Nanobody substitutions against a Verrucomicrobiota A/B barrel protein

The target was a stress-response A/B barrel domain-containing protein from Verrucomicrobiota, or possibly one domain of it.

Target sequence: MKKYLLLAFTALLSSCATIAPPAKSGTVDHVVMFWQKNPGNQEDRKKITDAMDRLRVIEGVQFLDYGTAVSSDRPVVDDSFDVALLVRFTDVAALHAYEADPRHVKEVKEVLLPLTKKIQVYDFTR

Starting nanobody, numbered sequentially: QVQLVESGGGLVQAGGSLRLSCAASGSISGALRMGWYRQAPGKQRELVAAILLGHIIDYADSVKGRFTLSRDNAKNTVYLQMNSLKPEDTAVYYCNVFDGEEYWGQGTQVTVSS

This is the structural model for those sequences.
Amino acid sequence: MKKYLLLAFTALLSSCATIAPPAKSGTVDHVVMFWQKNPGNQEDRKKITDAMDRLRVIEGVQFLDYGTAVSSDRPVVDDSFDVALLVRFTDVAALHAYEADPRHVKEVKEVLLPLTKKIQVYDFTR
Amino acid sequence: QVQLVESGGGLVQAGGSLRLSCAASGSISGALRMGWYRQAPGKQRELVAAILLGHIIDYADSVKGRFTLSRDNAKNTVYLQMNSLKPEDTAVYYCNVFDGEEYWGQGTQVTVSS
Repeated sequence: MKKYLLLAFTALLSSCATIAPPAKSGTVDHVVMFWQKNPGNQEDRKKITDAMDRLRVIEGVQFLDYGTAVSSDRPVVDDSFDVALLVRFTDVAALHAYEADPRHVKEVKEVLLPLTKKIQVYDFTR
Repeated sequence: QVQLVESGGGLVQAGGSLRLSCAASGSISGALRMGWYRQAPGKQRELVAAILLGHIIDYADSVKGRFTLSRDNAKNTVYLQMNSLKPEDTAVYYCNVFDGEEYWGQGTQVTVSS
């Protein structure tokens, strides 16, 4: 005789907190500081940050955000950059795939490098 | 500070070949952009070929299939092999490196006669 146990599946829809989940071990954060060719220019900054917004669609980007320097009198604080970018990936392979993506190459070539006089990159992992 | 010195320019007949070299005074292996631009009289400087982000090679449409960009990191040198040259390739060719800061060579003249 066949026994069928009917399990009631109760889907709990919870409103989770809006905070980002903690980064897992092995994730890579890609941090880029940009110095504009025209320092402080708001139109150029908008073009740069619009390009960064377009990069969110690239597969493997877990998190992407950007901002401007917080002014400080402390010598250890480098507040000389115009825009800081943070992008988070699952691992180094995902970072490399992102760098090679045609959409990333397009933004680097057409927007980011033409408007930037200096870039500093920091990549770190957990 | 990086200094860039181009060589290999000159006069060549249409259909001919030239190889440009750019010797850097320091390491370029980590550069964000390295390659070649050109400027013809009365025109804006334009991209010819570049290595982006250390490995992505971008060519201007007008040179694809005819020009080949390469590098030798041990010699801190970037090369542009130019085949099937046309009169419209006549320009001053500039080496360019961006490595957090931007560097330009002095330029080398390429003249392609018909």

All structures and binding outcomes reported here were computed, and none was measured.

The first mutant changed binder leucine 53, a CDR2 residue resting against target Val108, to alanine. This was a predicted loss for binding. No reliable pose emerged, possibly because alanine was too short to cover the hydrophobic valine.

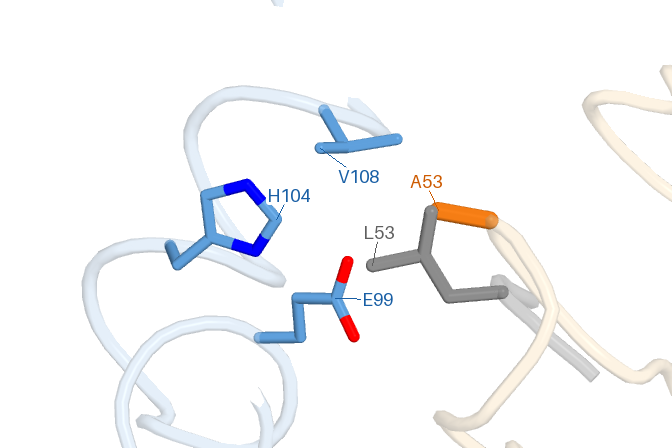
Leucine 53 to alanine, with the old side chain in gray, the new in orange, and target Glu99, His104 and Val108 in blue. These views use one predicted model apiece and draw its polar contacts as dashes; the description keeps to bonds found in a majority of the models.

The second mutant combined aspartate 58 to glutamine, glutamate 101 to aspartate and glutamate 102 to tryptophan. Asp58 had formed a salt bridge with target Lys109, while neither glutamate had a steady partner. The set was predicted to weaken binding. The pose was uncertain, and loss of the charge pair may have contributed.

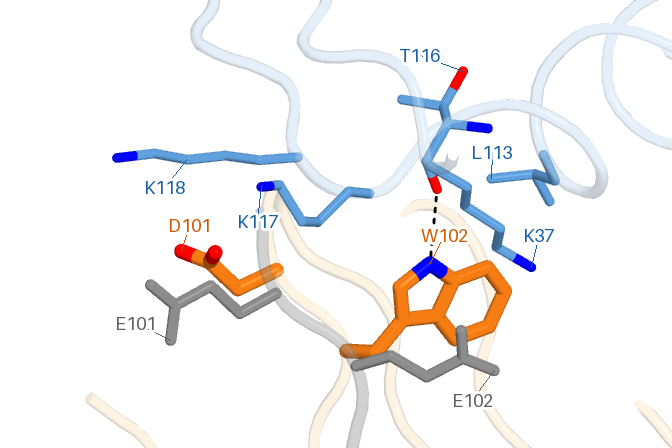
Glutamate 102 to tryptophan and glutamate 101 to aspartate, with target Lys37, Lys117 and Lys118.

Glutamate 101 to aspartate was then tested alone, at a CDR3 position without steady target contact. The variant was predicted to bind better and became the parent sequence. Asp101 also lacked a steady partner, so its contacts did not explain the gain.

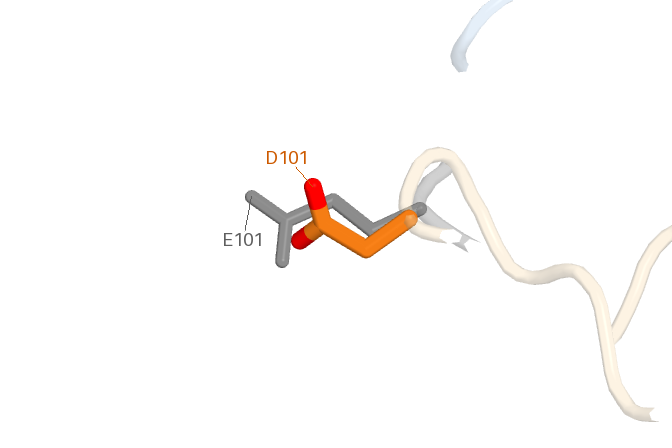
Glutamate 101 to aspartate, with the old binder laid onto the new pose and no target residue close enough to draw.

Arginine 33 to histidine altered a CDR1 residue that only grazed target Leu113. The substitution was a computed loss for binding. The binder could not be placed reliably, and so faint an original contact offered little explanation.

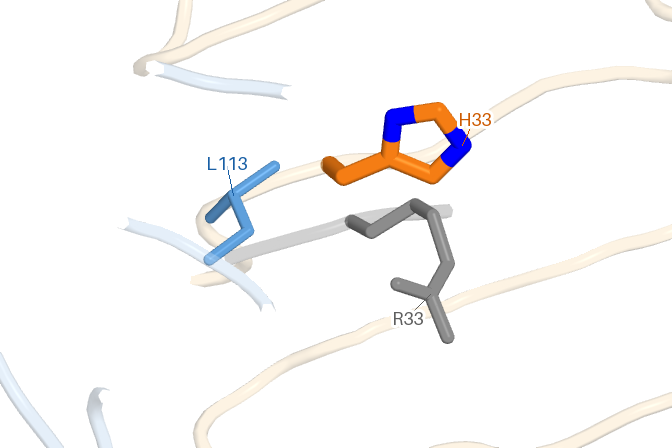
Arginine 33 to histidine, with target Leu113.

Leucine 32 to isoleucine changed the neighboring residue, which lay against target Leu113 and Ile119. It made predicted binding weaker. No clear pose was obtained. Since the two side chains are isomers, shape appeared to matter here beyond hydrophobicity alone.

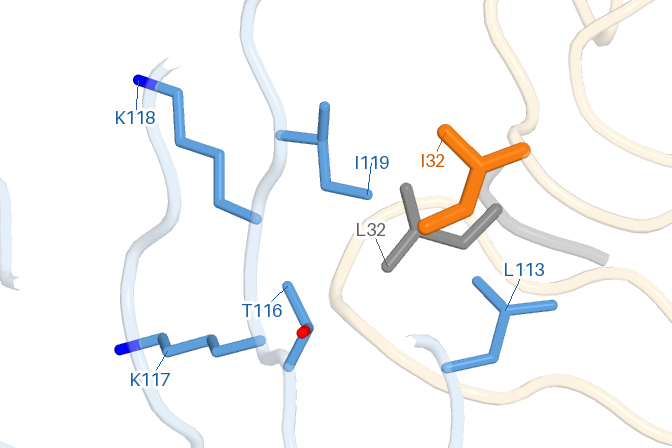
Leucine 32 to isoleucine, with target Leu113 and Ile119.

Leucine 52 to isoleucine, phenylalanine 98 to histidine and glycine 100 to glutamine were introduced together. In the parent sequence, Leu52 touched target Val108, Phe98 touched target Lys37, and Gly100 shared a backbone hydrogen bond with target Lys117. The variant was predicted to bind worse. Its contacts were unresolved, and no single substitution could be blamed.

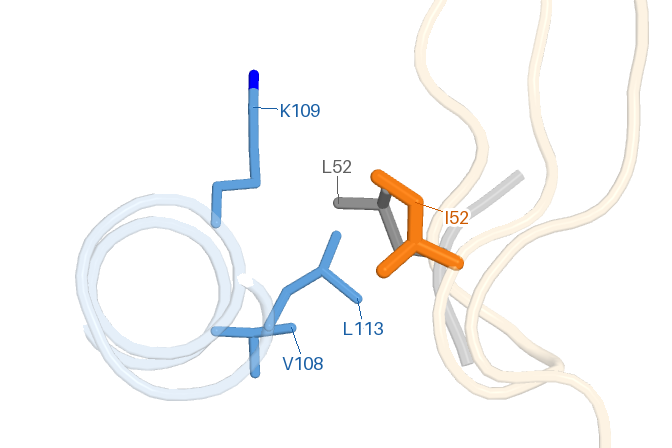
Leucine 52 to isoleucine, with target Val108, Lys109 and Leu113.

Glycine 100 to leucine added a side chain where the binder backbone bonded to that of target Lys117. This was a loss for modelled binding. The pose was poorly defined, perhaps because pairing the backbones required glycine's flexibility or small size.

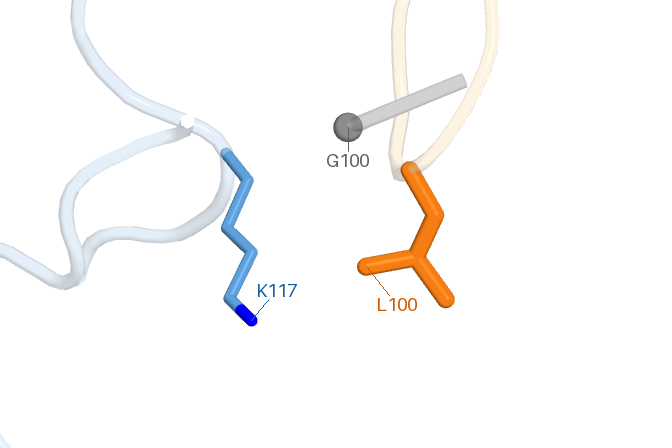
Glycine 100 to leucine, with target Lys117.

Glycine 100 to arginine altered the same backbone partner of target Lys117. It made predicted binding far weaker. No dependable pose was found. Besides adding bulk, arginine may have brought an unfavorable positive charge close to target Lys117 and Lys118.

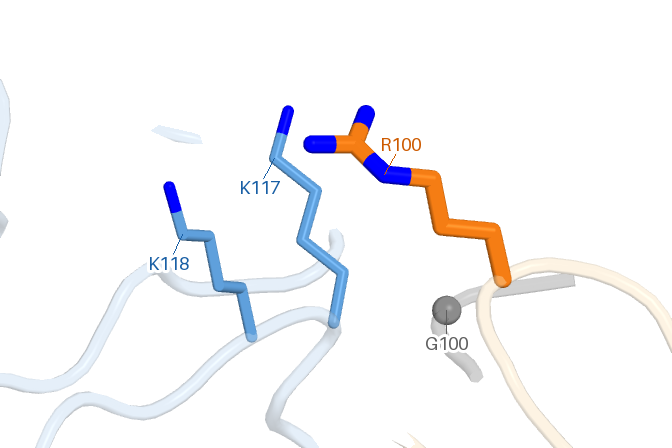
Glycine 100 to arginine, with target Lys117 and Lys118.

Leucine 52 to glutamine replaced a CDR2 side chain in contact with target Val108. The variant was expected to bind far worse. Its placement was uncertain, and a polar amide was probably a poor match for this hydrophobic part of the target helix.

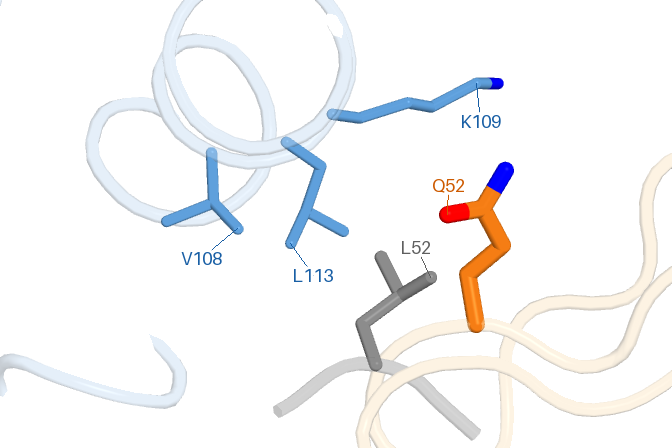
Leucine 52 to glutamine, with target Val108, Lys109 and Leu113.

The next mutant carried leucine 53 to methionine, isoleucine 56 to tyrosine and aspartate 58 to glutamine. The original residues met target Val108, Val105 and Lys109, respectively. The combination was a large predicted loss for binding. It gave no trustworthy pose, plausibly because hydrophobic packing and the salt bridge were disturbed at once.

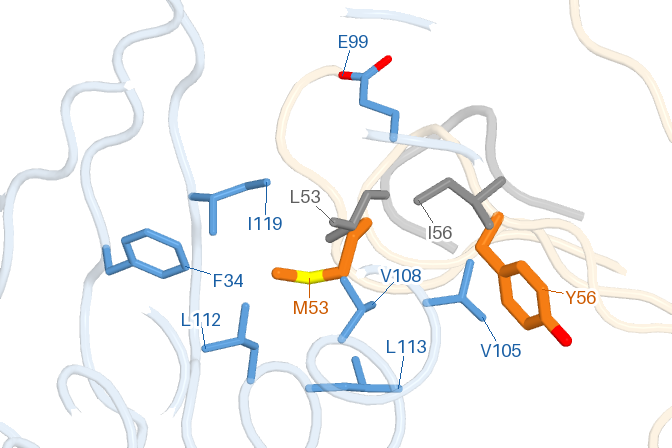
Leucine 53 to methionine and isoleucine 56 to tyrosine, with target Val105, Val108 and Leu113.

Leucine 53 to valine, aspartate 58 to glycine and glycine 100 to serine changed the partners of target Val108, Lys109 and Lys117, respectively. Together they made computed binding much weaker. The new contacts could not be assigned. Shorter reach, a missing charge or a more restricted backbone could each have contributed.

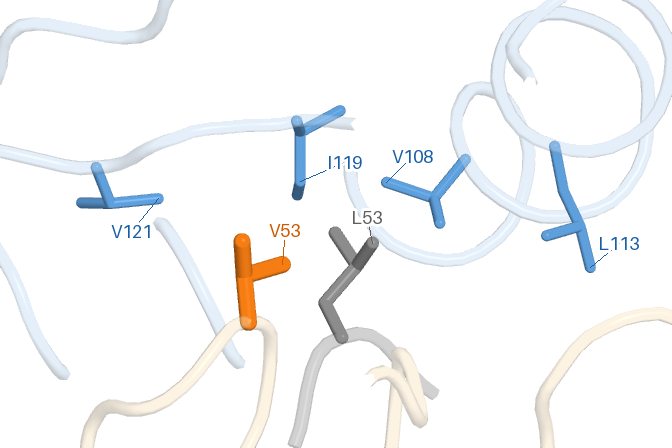
Leucine 53 to valine, with target Val108, Leu113, Ile119 and Val121.

Leucine 32 to tryptophan revisited the contact with target Leu113 and Ile119. The variant was predicted to bind far worse. No convincing pose emerged, and the fused rings may have been too bulky for the space between the target helix and strand.

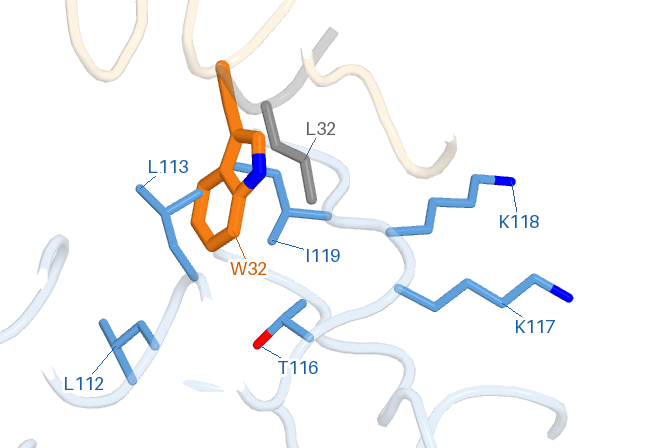
Leucine 32 to tryptophan, with target Leu112, Leu113 and Ile119.

Arginine 33 to lysine exchanged the residue that brushed target Leu113. The substitution was roughly neutral for predicted binding and was not carried forward. Lys33 made no steady target contact. Comparison with histidine suggested that a long, positively charged side chain suited this position.

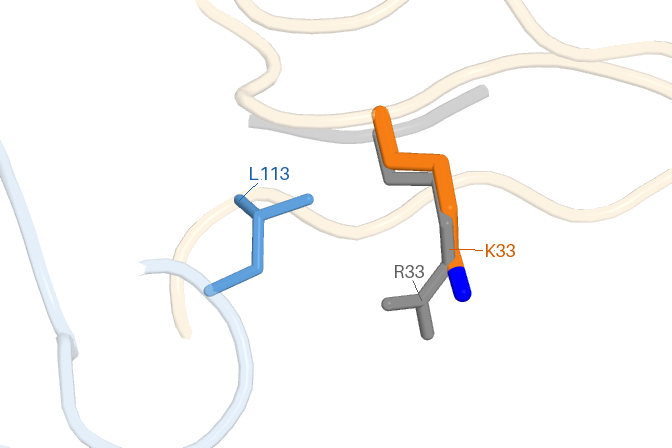
Arginine 33 to lysine, with target Leu113.

Leucine 32 to asparagine again replaced the side chain lying on target Leu113 and Ile119. It weakened modelled binding. The pose was unresolved, and a short polar residue probably covered these hydrophobic partners poorly.

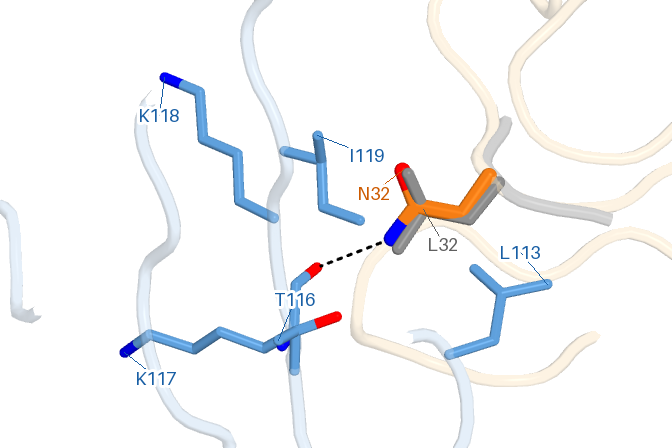
Leucine 32 to asparagine, with target Leu113 and Ile119.

Aspartate 58 to serine, phenylalanine 98 to tryptophan and aspartate 99 to glycine followed as a set. Asp58 had paired with target Lys109, Phe98 had leaned on target Lys37, and Asp99 had lightly touched target Lys117. The variant was computed to bind much worse. It could not be positioned with confidence, and removal of the salt bridge was only one possible cause.

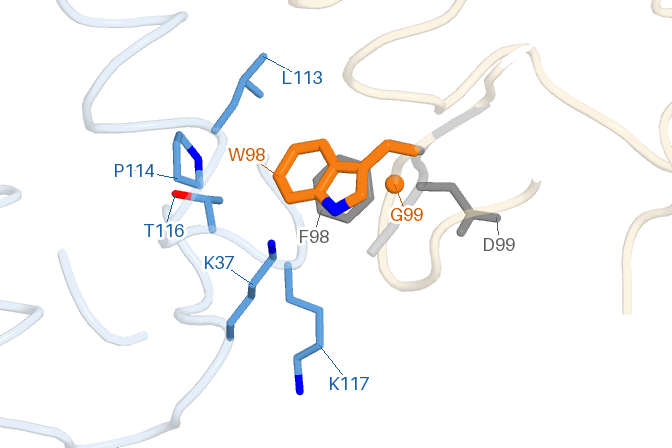
Phenylalanine 98 to tryptophan and aspartate 99 to glycine, laid onto the earlier design's pose, with target Lys37, Leu113 and Lys117.

Another mutant joined leucine 32 to alanine, arginine 33 to serine and aspartate 58 to threonine. Leu32 had contacted target Leu113 and Ile119, Arg33 had grazed target Leu113, and Asp58 had bridged to target Lys109. This was a large loss for predicted binding. The complex was ill-defined, possibly reflecting both reduced hydrophobic cover and the lost charge pair.

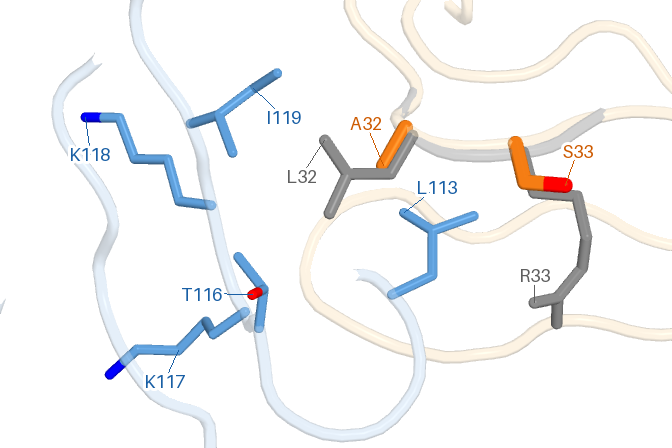
Leucine 32 to alanine and arginine 33 to serine, laid onto the earlier design's pose, with target Leu113 and Ile119.

Leucine 32 to tyrosine placed another side chain at the contact with target Leu113 and Ile119. It made predicted binding far stronger, and the mutant became the parent sequence. Tyr32 kept both contacts, reached target Lys118 and formed a hydrogen bond to the backbone of target Ile119. Elsewhere, binder Asp101 gained a salt bridge with target Lys117, while binder His55 lost a hydrogen bond to target Glu99 and binder Phe98 left target Lys37. A single flat ring with a hydroxyl probably supplied both packing and a polar anchor without the width of tryptophan.

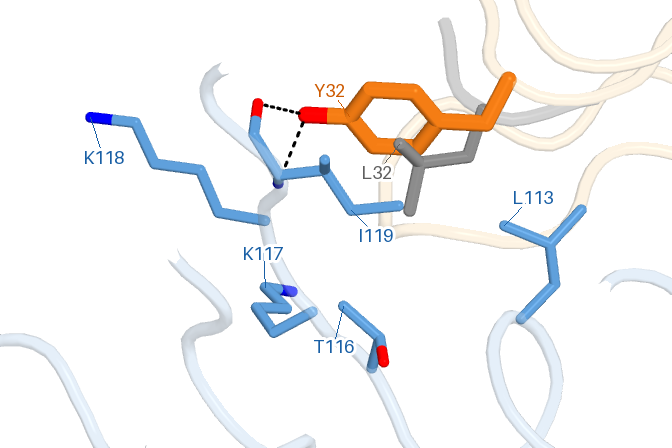
Leucine 32 to tyrosine, with target Leu113, Lys118 and Ile119.

Methionine 34 to threonine, leucine 52 to tyrosine and isoleucine 57 to leucine were then added together. Leu52 by now only skimmed target Val105, Val108, Lys109 and Leu113, and the other two had no steady contact. The variant was predicted to bind better and became the parent sequence. Tyr52 settled against target Lys109 and Leu113, while Thr34 and Leu57 remained without steady partners.

The pose also shifted. Binder Tyr32, Arg33 and Leu53 gained packing against target Val108, Leu113 and Val105, respectively. Tyr32 gave up its contact with target Lys118 and its hydrogen bond to target Ile119, and binder His55 no longer lay against target Glu99. Fuller coverage of the helix by Tyr52 was a plausible reason for the gain, although no mutant isolated it.

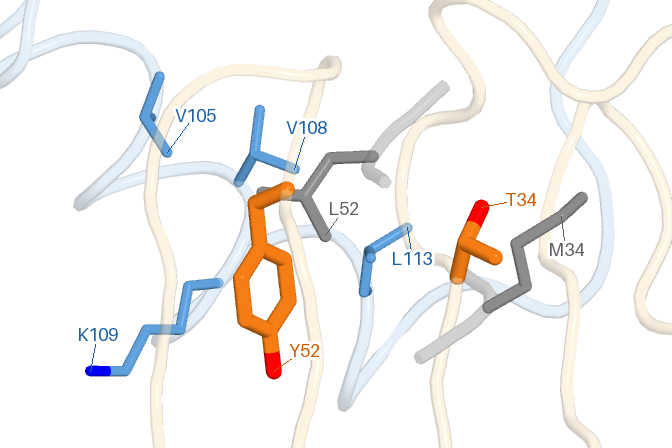
Leucine 52 to tyrosine and methionine 34 to threonine, with target Val105, Val108, Lys109 and Leu113.

Leucine 53 to phenylalanine changed the residue now resting on target Val105 and Val108. This was a predicted loss for binding, and the parent sequence was retained. Phe53 kept both contacts and added target His104, and binder Glu102 gained a salt bridge with target Lys37, but binder Tyr32 lost contact with target Val108. The larger ring may have disturbed neighboring packing by more than the added contacts could repay.

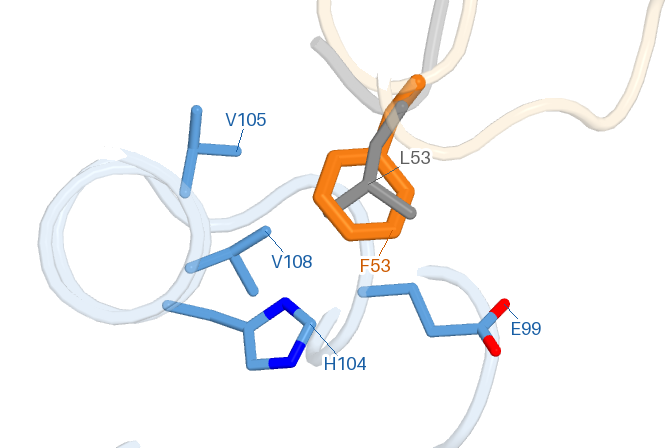
Leucine 53 to phenylalanine, with target Glu99, His104, Val105 and Val108.

The best design carried leucine 32 to tyrosine, methionine 34 to threonine, leucine 52 to tyrosine, isoleucine 57 to leucine and glutamate 101 to aspartate. It was predicted to bind far better than the starting nanobody, with a confidently modelled interface.

Final sequence: QVQLVESGGGLVQAGGSLRLSCAASGSISGAYRTGWYRQAPGKQRELVAAIYLGHILDYADSVKGRFTLSRDNAKNTVYLQMNSLKPEDTAVYYCNVFDGDEYWGQGTQVTVSS

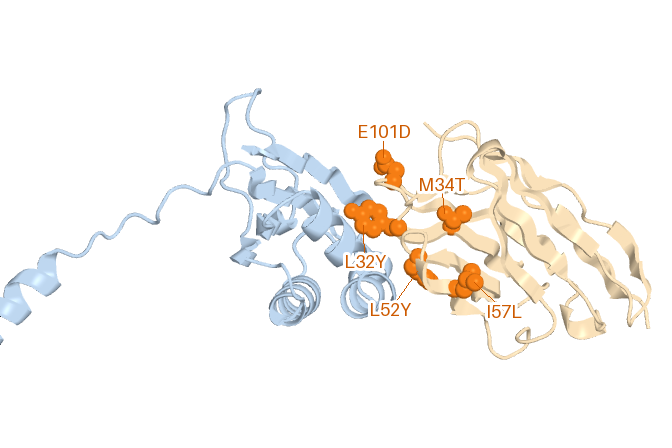
The whole final complex, with the target in pale blue, the binder in pale orange and side chains that differ from the start as orange spheres.

Overall, the predictions favored a binder that covered the target's hydrophobic helical residues Val105, Val108 and Leu113 and the strand residue Ile119. The clearest preference was for tyrosine at binder position 32, which finally lay against target Val108, Leu113 and Ile119. In CDR2, the favored design placed aromatic Tyr52 on target Lys109 and Leu113, aliphatic Leu53 and Ile56 on the valine patch, His55 on target Ala100, and acidic Asp58 in a salt bridge with target Lys109. In CDR3, Phe98 covered target Leu113, Thr116, Lys117 and Ile119, Gly100 now paired with the backbone of target Ile119, and Asp101 rested on target Lys118. Support for Tyr52, Ile56, Asp58 and Phe98 came only from combined substitutions, and His55 was never varied.

The predictions also favored arginine or lysine over histidine at binder position 33. They disfavored isoleucine, asparagine or tryptophan at 32, glutamine at 52, alanine or phenylalanine at 53, and every mutant that replaced binder Asp58 or Gly100.